The binder covers a surface of the target, a DUF4258 domain-containing protein, made mostly of strands and loops, with a small contribution from helix. The site offers aromatic and aliphatic side chains to pack against, along with backbone groups available for hydrogen bonds.

Target sequence: MELTIENLRTLASSGQIFLTAHSQARLYERGILLADIRQAIQSGKIIEYRPEDYRCPSCLVLGVNLAGRWLHVVCGIHEDALWIITAYWPDLDHWNATYTERKKKGE

The binder is a 119-residue nanobody, which starts as: QVQLVESGGGLVQPGGSLRLSCAASGRTLDNYPMNWVRQPPGKGLEWVSGILGAINLTTYADSVEGRFTIIRDNDKKMVYLQMTSLKTEDTAVYYCARTDPRTNKIDYEGQGTQVTVSS

Folding the sequences together gives this model.
Amino acid sequence: MELTIENLRTLASSGQIFLTAHSQARLYERGILLADIRQAIQSGKIIEYRPEDYRCPSCLVLGVNLAGRWLHVVCGIHEDALWIITAYWPDLDHWNATYTERKKKGE
Amino acid sequence: QVQLVESGGGLVQPGGSLRLSCAASGRTLDNYPMNWVRQPPGKGLEWVSGILGAINLTTYADSVEGRFTIIRDNDKKMVYLQMTSLKTEDTAVYYCARTDPRTNKIDYEGQGTQVTVSS
């Protein structure tokens, strides 16, 4: 299955979302619920592709939850299943004010 | 410092339409996600819609999807909320607000505009 936002939305809607135990622990520490991830994928767009990811191609999705809070979700499709690699609430240390572009080093 | 002023509210019958306007002073609209939030009588604030113009992303709460459209006009420094098929449940004070990029939370500064949907 090709890595597109349409396919990500389809997989997120079907309830087939997978995480490792390590990823689950990180999301818990950040206060990110599975519902936040589904909402961000449903509302969002792919803003980066990572075709060189070690295990499978991945992408960065920028979306929003139903409380209006913006979320970055790093995910991929493997064996027709949606895998969440990580997710986080973006900050200005690494991202511009719209969370769409990485800051250059030293900015 | 951005000052946001909402307008365009009023009394409409169920099934009617309104267009809310949000005027901003300063140059910050093109740099921030913008939102509409509402406060129904006796209830807390409810996020309604958001727009991120940099990637042409618009988002809506489930309760308004398909009925409301958020529109951003950077040249006029305006954000609009086009509301159609209004229901009595849409009665609220509507606020336009930016997302504060430092906190990733909505920053409420306006007085709001009253929308009343009633027979």
């Amino acid at each position: 299955m090709e890595l597109t936002i349409e396919n990500l939305r389809t997989l997120a809607s079907s309830g087939q979302i997978f995480l490792t135990a390590h990823s689950q622990a990180r999301l818990y520490e950040r206060g990110i619920l599975l519902a936040d991830i589904r909402q961000a994928i449903q509302s969002g767009k792919i803003i980066e592709y990572r075709p060189e990811d070690y295990r499978c191609p991945s992408c960065l999705v920028l979306g929003v939850n139903l409380a209006g809070r913006w979320l970055h979700v790093v995910c991929g499709i493997h064996e027709d299943a949606l895998w969440i690699i990580t997710a986080y609430w973006p900050d200005l240390d690494h991202w511009n004010a719209t969370y769409t572009e990485r800051k250059k080093k030293g900015e | 410092q951005v000052q946001l002023v909402e307008s365009g509210g009023g009394l409409v019958q169920p099934g009617g339409s309104l267009r809310l306007s949000c005027a901003a002073s300063g140059r910050t609209l093109d740099n921030y996600p913008m939102n509409w939030v509402r406060q129904p009588p006796g209830k807390g604030l409810e996020w309604v819609s958001g727009i991120l113009g940099a990637i042409n992303l618009t988002t809506y709460a489930d309760s308004v999807e398909g009925r409301f459209t958020i529109i951003r006009d950077n040249d006029k420094k305006m954000v609009y909320l086009q509301m159609t098929s209004l229901k009595t449940e849409d009665t609220a004070v509507y606020y336009c607000a930016r997302t504060d990029p430092r906190t990733n939370k909505i920053d409420y500064e306006g007085q709001g505009t009253q929308v009343t949907v009633s027979s």

Numbering is sequential along each chain and follows no antibody scheme. Every structure and binding effect described here is a computed prediction, not a measurement. Each variant is made from, and compared with, the current lead, meaning the best design so far.

## L52N and K105E

Together, L52N in the binder's CDR2 loop and K105E in CDR3 give a far better predicted binder. Leu52 lies against the target's Trp70 and Thr98; Asn52 keeps the tryptophan contact and hydrogen-bonds to the Thr98 backbone. The binder's Pro33 and Ala54 also settle against Thr98, and Ala54 against target Thr100, while binder Trp47 loses target Leu66.

Position 105 makes no steady contact as lysine or glutamate. The new hydrogen bond is therefore the likelier explanation, although the changes are not tested separately. Both are carried forward in the current lead.

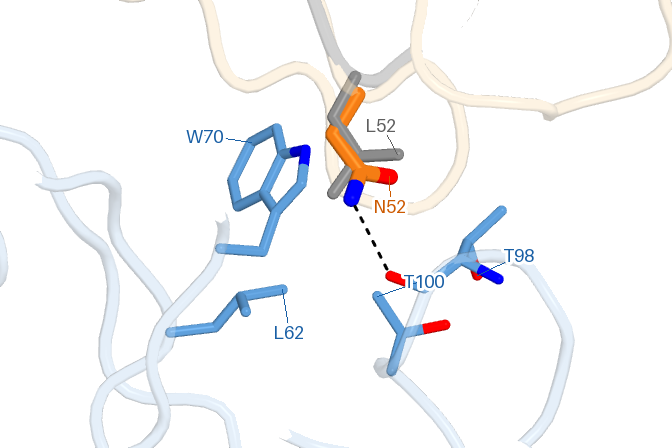
L52N, with the old side chain in gray, the new one in orange, and target Leu62, Trp70, Thr98 and Thr100 in blue. Each close-up shows one of several predicted models, with close polar atoms joined by dashes; some don't hold up in repeat predictions, and the text doesn't count them.

## I106P

I106P, in CDR3, is predicted to weaken binding. Isoleucine only grazes target Ala67, and proline only grazes Ala67 and Gly68. The losses lie elsewhere: binder Tyr32 leaves target Ala97, and binder Ala54 leaves target Thr100. Proline's restricted backbone may alter how the nanobody sits.

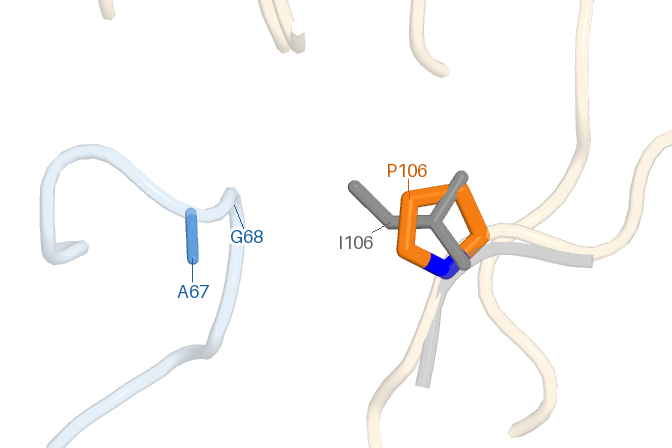
I106P beside target Ala67 and Gly68.

## I55L

The predicted effect of I55L, in CDR2, is negative. Leucine keeps the backbone hydrogen bond to target Lys45 and the packing against Ile47 and Thr100, and adds Leu62. However, binder Asn56 loses its bond to Lys45, and binder Asn104 its packing against target Arg69 and Trp70. Moving the side chain's branch point seems to disturb the wider fit.

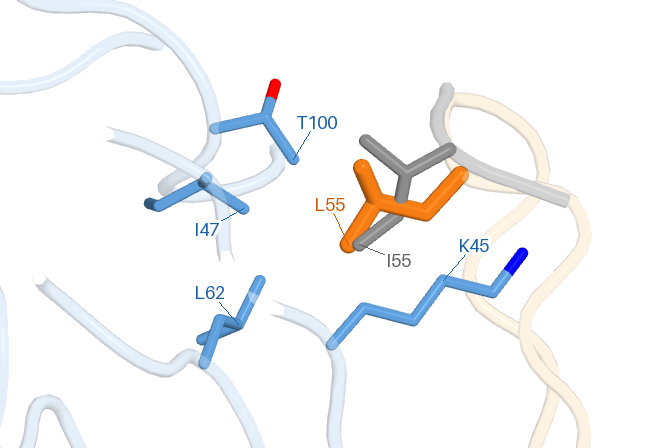
I55L among target Lys45, Ile47, Leu62 and Thr100.

## R102N and N104S

With R102N and N104S in CDR3, the variant is a poorer predicted binder. Arg102 rests on target Leu92, whereas the shorter asparagine merely brushes that area. Ser104 retains Asn104's packing against target Trp70 and Tyr99 and its bond to the Trp70 backbone. It also adds a main-chain bond with Trp70 and trades packing against target Arg69 for a hydrogen bond. Neighbouring binder residues gain contacts too, so the contacts do not readily explain the result.

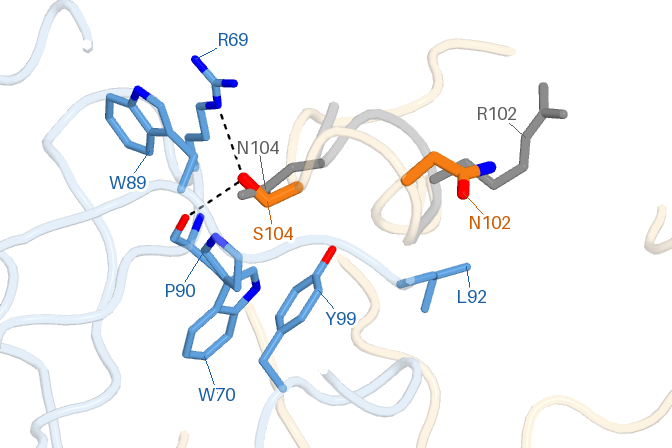
R102N and N104S with target Arg69, Trp70, Leu92 and Tyr99.

## A54Y and N104G

Combining A54Y in CDR2 with N104G in CDR3 is predicted to weaken binding greatly. In the current lead, Ala54 fits against target Thr98 and Thr100, while Asn104 engages target Arg69, Trp70 and Tyr99. The variant cannot be placed reliably on the target. Tyrosine may be too bulky, glycine may remove needed packing, or both.

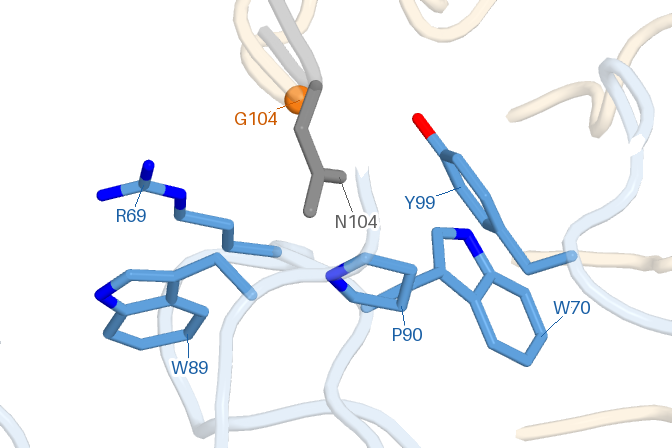
N104G with target Arg69, Trp70 and Tyr99.

## I55A

I55A alone makes a far poorer predicted binder. Ile55 normally reaches target Ile47 and Thr100, and with alanine no trustworthy binding arrangement emerges. Taken with the leucine variant, this suggests that the position needs both hydrophobic bulk and isoleucine's particular shape.

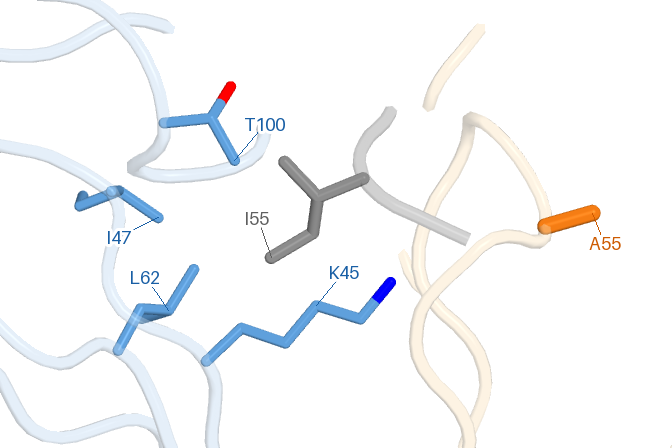
I55A, laid onto the earlier design's pose, with target Lys45, Ile47, Leu62 and Thr100.

## P101N and N104H

The CDR3 pair P101N and N104H has a strongly negative predicted effect. Pro101 ordinarily sits against target Leu92 and Ala97, with a backbone hydrogen bond to Tyr99, while Asn104 bonds to the backbone of target Trp70. The variant's placement is too uncertain to read new contacts, and either change could be responsible.

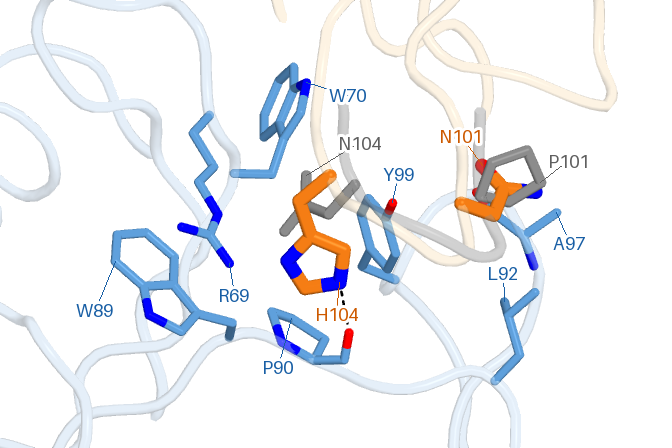
P101N and N104H with target Trp70, Leu92, Ala97 and Tyr99.

## N52V and N56G

Predicted binding weakens sharply with N52V and N56G in CDR2. Val52 touches target Trp70 and Thr98, but its nonpolar side chain cannot reproduce asparagine's hydrogen bond. Gly56 loses the backbone bond to target Lys45. Between them, binder Ala54 separates from target Thr98 and Thr100, and binder Ile55 from target Ile47, suggesting that the pair loosens the loop's fit.

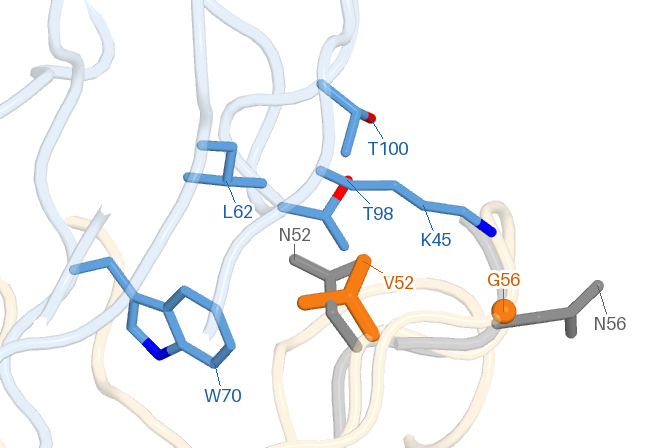
N52V and N56G near target Lys45, Trp70, Thr98 and Thr100.

## L57N and I106P

L57N in CDR2, combined with I106P, yields a much poorer predicted binder. Leu57 lies across target Gly44, Lys45 and Trp70; asparagine gives up that packing for a hydrogen bond to the backbone of target Ser43. Pro106 here rests against target Gly68. Because I106P alone does less harm, losing leucine's hydrophobic surface probably adds to the penalty.

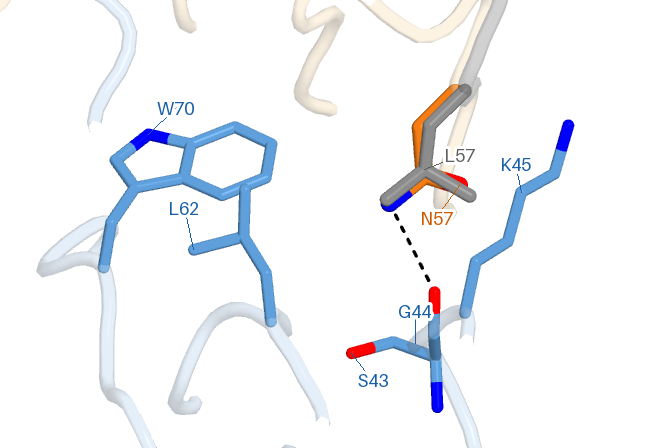
L57N beside target Ser43, Gly44, Lys45 and Trp70.

## N35R

For N35R, at the end of CDR1, the predicted effect is large and negative. Asn35 scarcely reaches target Gly68. Arginine hydrogen-bonds to that residue's backbone, but binder Asn104 loses its packing against target Arg69. A long, positively charged side chain may be hard to accommodate so near a target arginine.

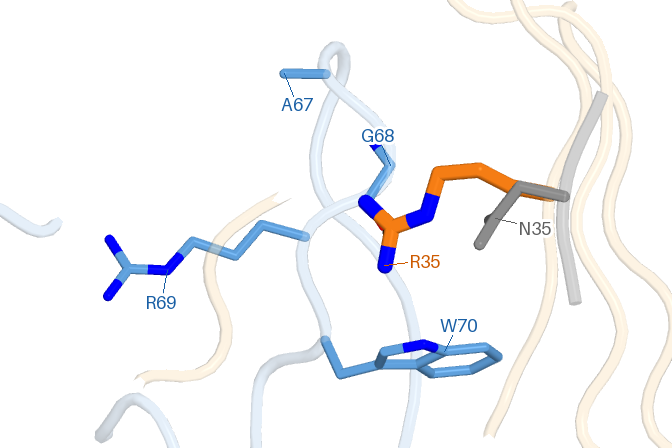
N35R with target Ala67, Gly68, Arg69 and Trp70.

## I106F

I106F is predicted to strengthen binding. Where isoleucine only skims target Ala67, phenylalanine packs against Gly68. Glycine has no side chain to shield its backbone, so a flat ring plausibly fits here better than a branched chain or proline. This variant becomes the current lead.

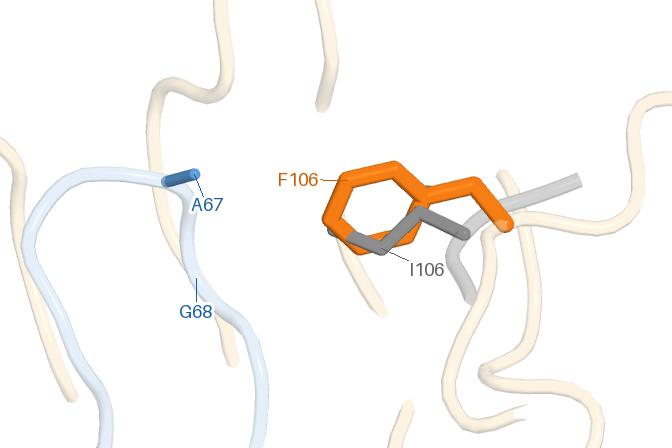
I106F next to target Ala67 and Gly68.

## N52H and F106K

The variant carrying N52H and F106K is a far poorer predicted binder. His52 still contacts target Trp70 and bonds to the Thr98 backbone. Lys106 keeps the contact with target Gly68 and adds a bond to the Ala67 backbone.

Despite some other gains, binder Pro33 and Thr99 lose their packing against target Thr98 and Trp70, respectively, and binder Ile55 loses its bond to target Lys45. The larger histidine may displace its neighbours, though lysine's share cannot be separated.

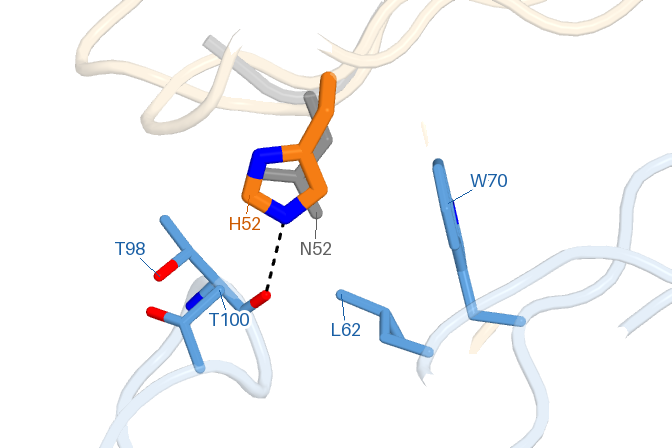
N52H among target Leu62, Trp70, Thr98 and Thr100.

## P101N

On its own, P101N is predicted to weaken binding substantially. Asparagine preserves the contacts with target Leu92 and Ala97 and the backbone bond to Tyr99, but not proline's packing against that tyrosine. Binder Asn104 also leaves Tyr99, and binder Thr99 leaves target Trp70. Proline's rigid ring probably shapes CDR3 to fit these aromatic residues.

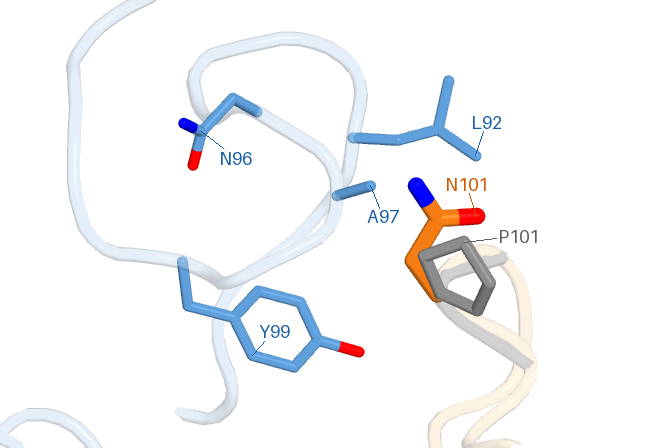
P101N with target Leu92, Asn96, Ala97 and Tyr99.

## N56Q

N56Q leaves predicted binding essentially unchanged. Both residues make the backbone hydrogen bond to target Lys45, which is apparently indifferent to a slightly longer amide side chain. The current lead keeps Asn56.

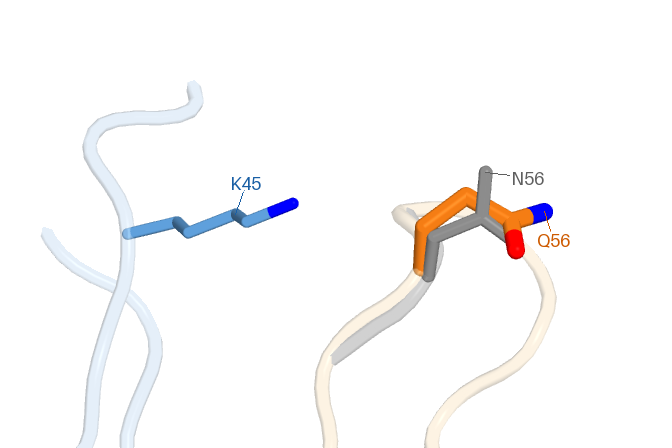
N56Q beside target Lys45.

## N52S and A54Y

Pairing N52S with A54Y has a strongly negative predicted effect. Asn52 and Ala54 both normally meet target Thr98, and the variant has no dependable modelled position on the target. Both variants containing Tyr54 behave this way, which hints at crowding, but neither isolates that change.

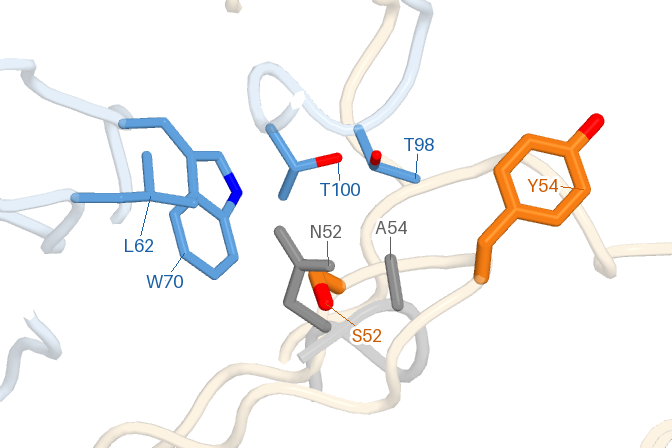
N52S and A54Y with target Trp70, Thr98 and Thr100.

## F106H

The predicted effect of F106H is about neutral. Histidine lies against target Gly68 as phenylalanine does and adds a hydrogen bond to its backbone. The shared flat ring seems to matter more than the extra bond. Phe106 stays.

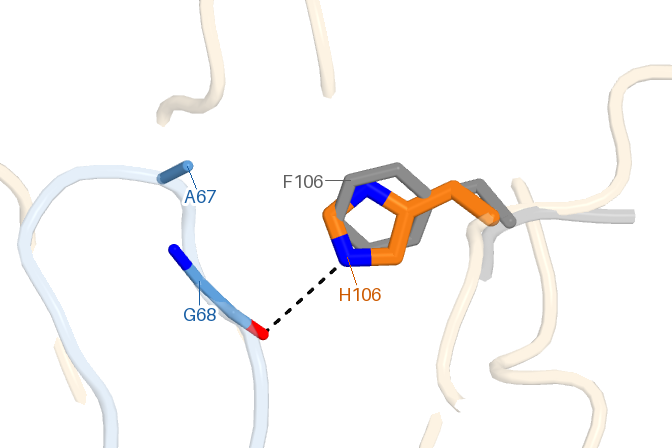
F106H near target Ala67 and Gly68.

## R102Q

With R102Q, the nanobody is neither a clearly better nor a clearly poorer predicted binder. Arg102 makes only glancing contact with target Leu92 in the current lead. Glutamine packs against it without evident benefit and is not carried forward.

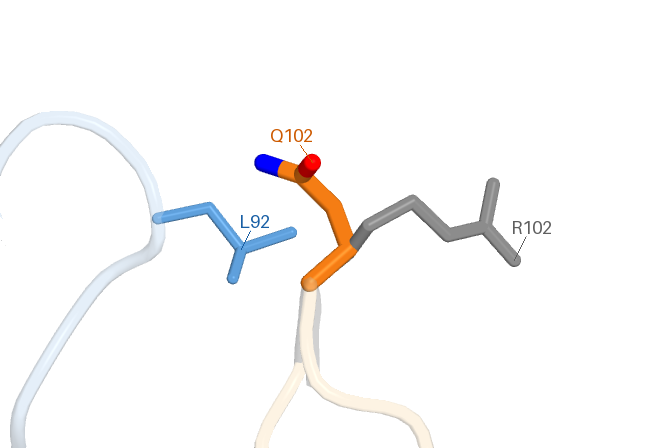
R102Q beside target Leu92.

## What the target wants

The best design overall carries L52N, K105E and I106F. It is a far better predicted binder than the starting nanobody, and its interface is modelled with confidence.

Its sequence: QVQLVESGGGLVQPGGSLRLSCAASGRTLDNYPMNWVRQPPGKGLEWVSGINGAINLTTYADSVEGRFTIIRDNDKKMVYLQMTSLKTEDTAVYYCARTDPRTNEFDYEGQGTQVTVSS

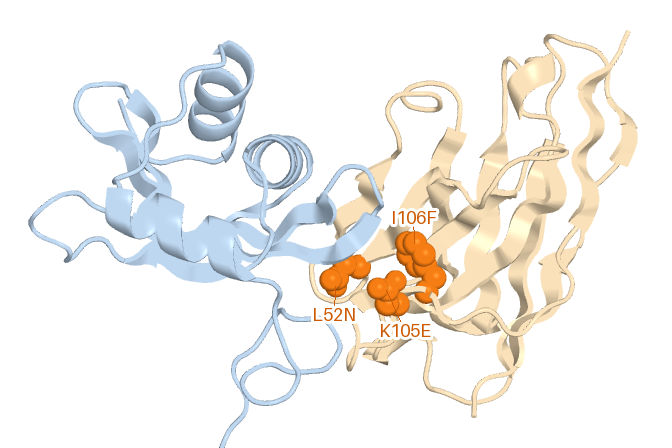
The whole final complex, with the target in pale blue, the binder in pale orange, and side chains that differ from the start as orange spheres.

In the binder's CDR2, the predictions favor a compact amide at 52, touching target Trp70 and bonding to the Thr98 backbone. They also favor hydrophobic packing by isoleucine at 55 and leucine at 57, and probably a small residue at 54. In CDR3, they favor proline at 101 against target Tyr99 and a flat aromatic ring at 106 over target Gly68. Binder Asn104, which spans target Arg69, Trp70 and Tyr99, appears worth keeping, although it is only ever changed alongside another residue. Binder positions 56 and 102 tolerate glutamine.

The predictions argue against arginine at binder position 35, proline at 106, and shrinking or reshaping Ile55. They also discourage giving up close packing for extra hydrogen bonds.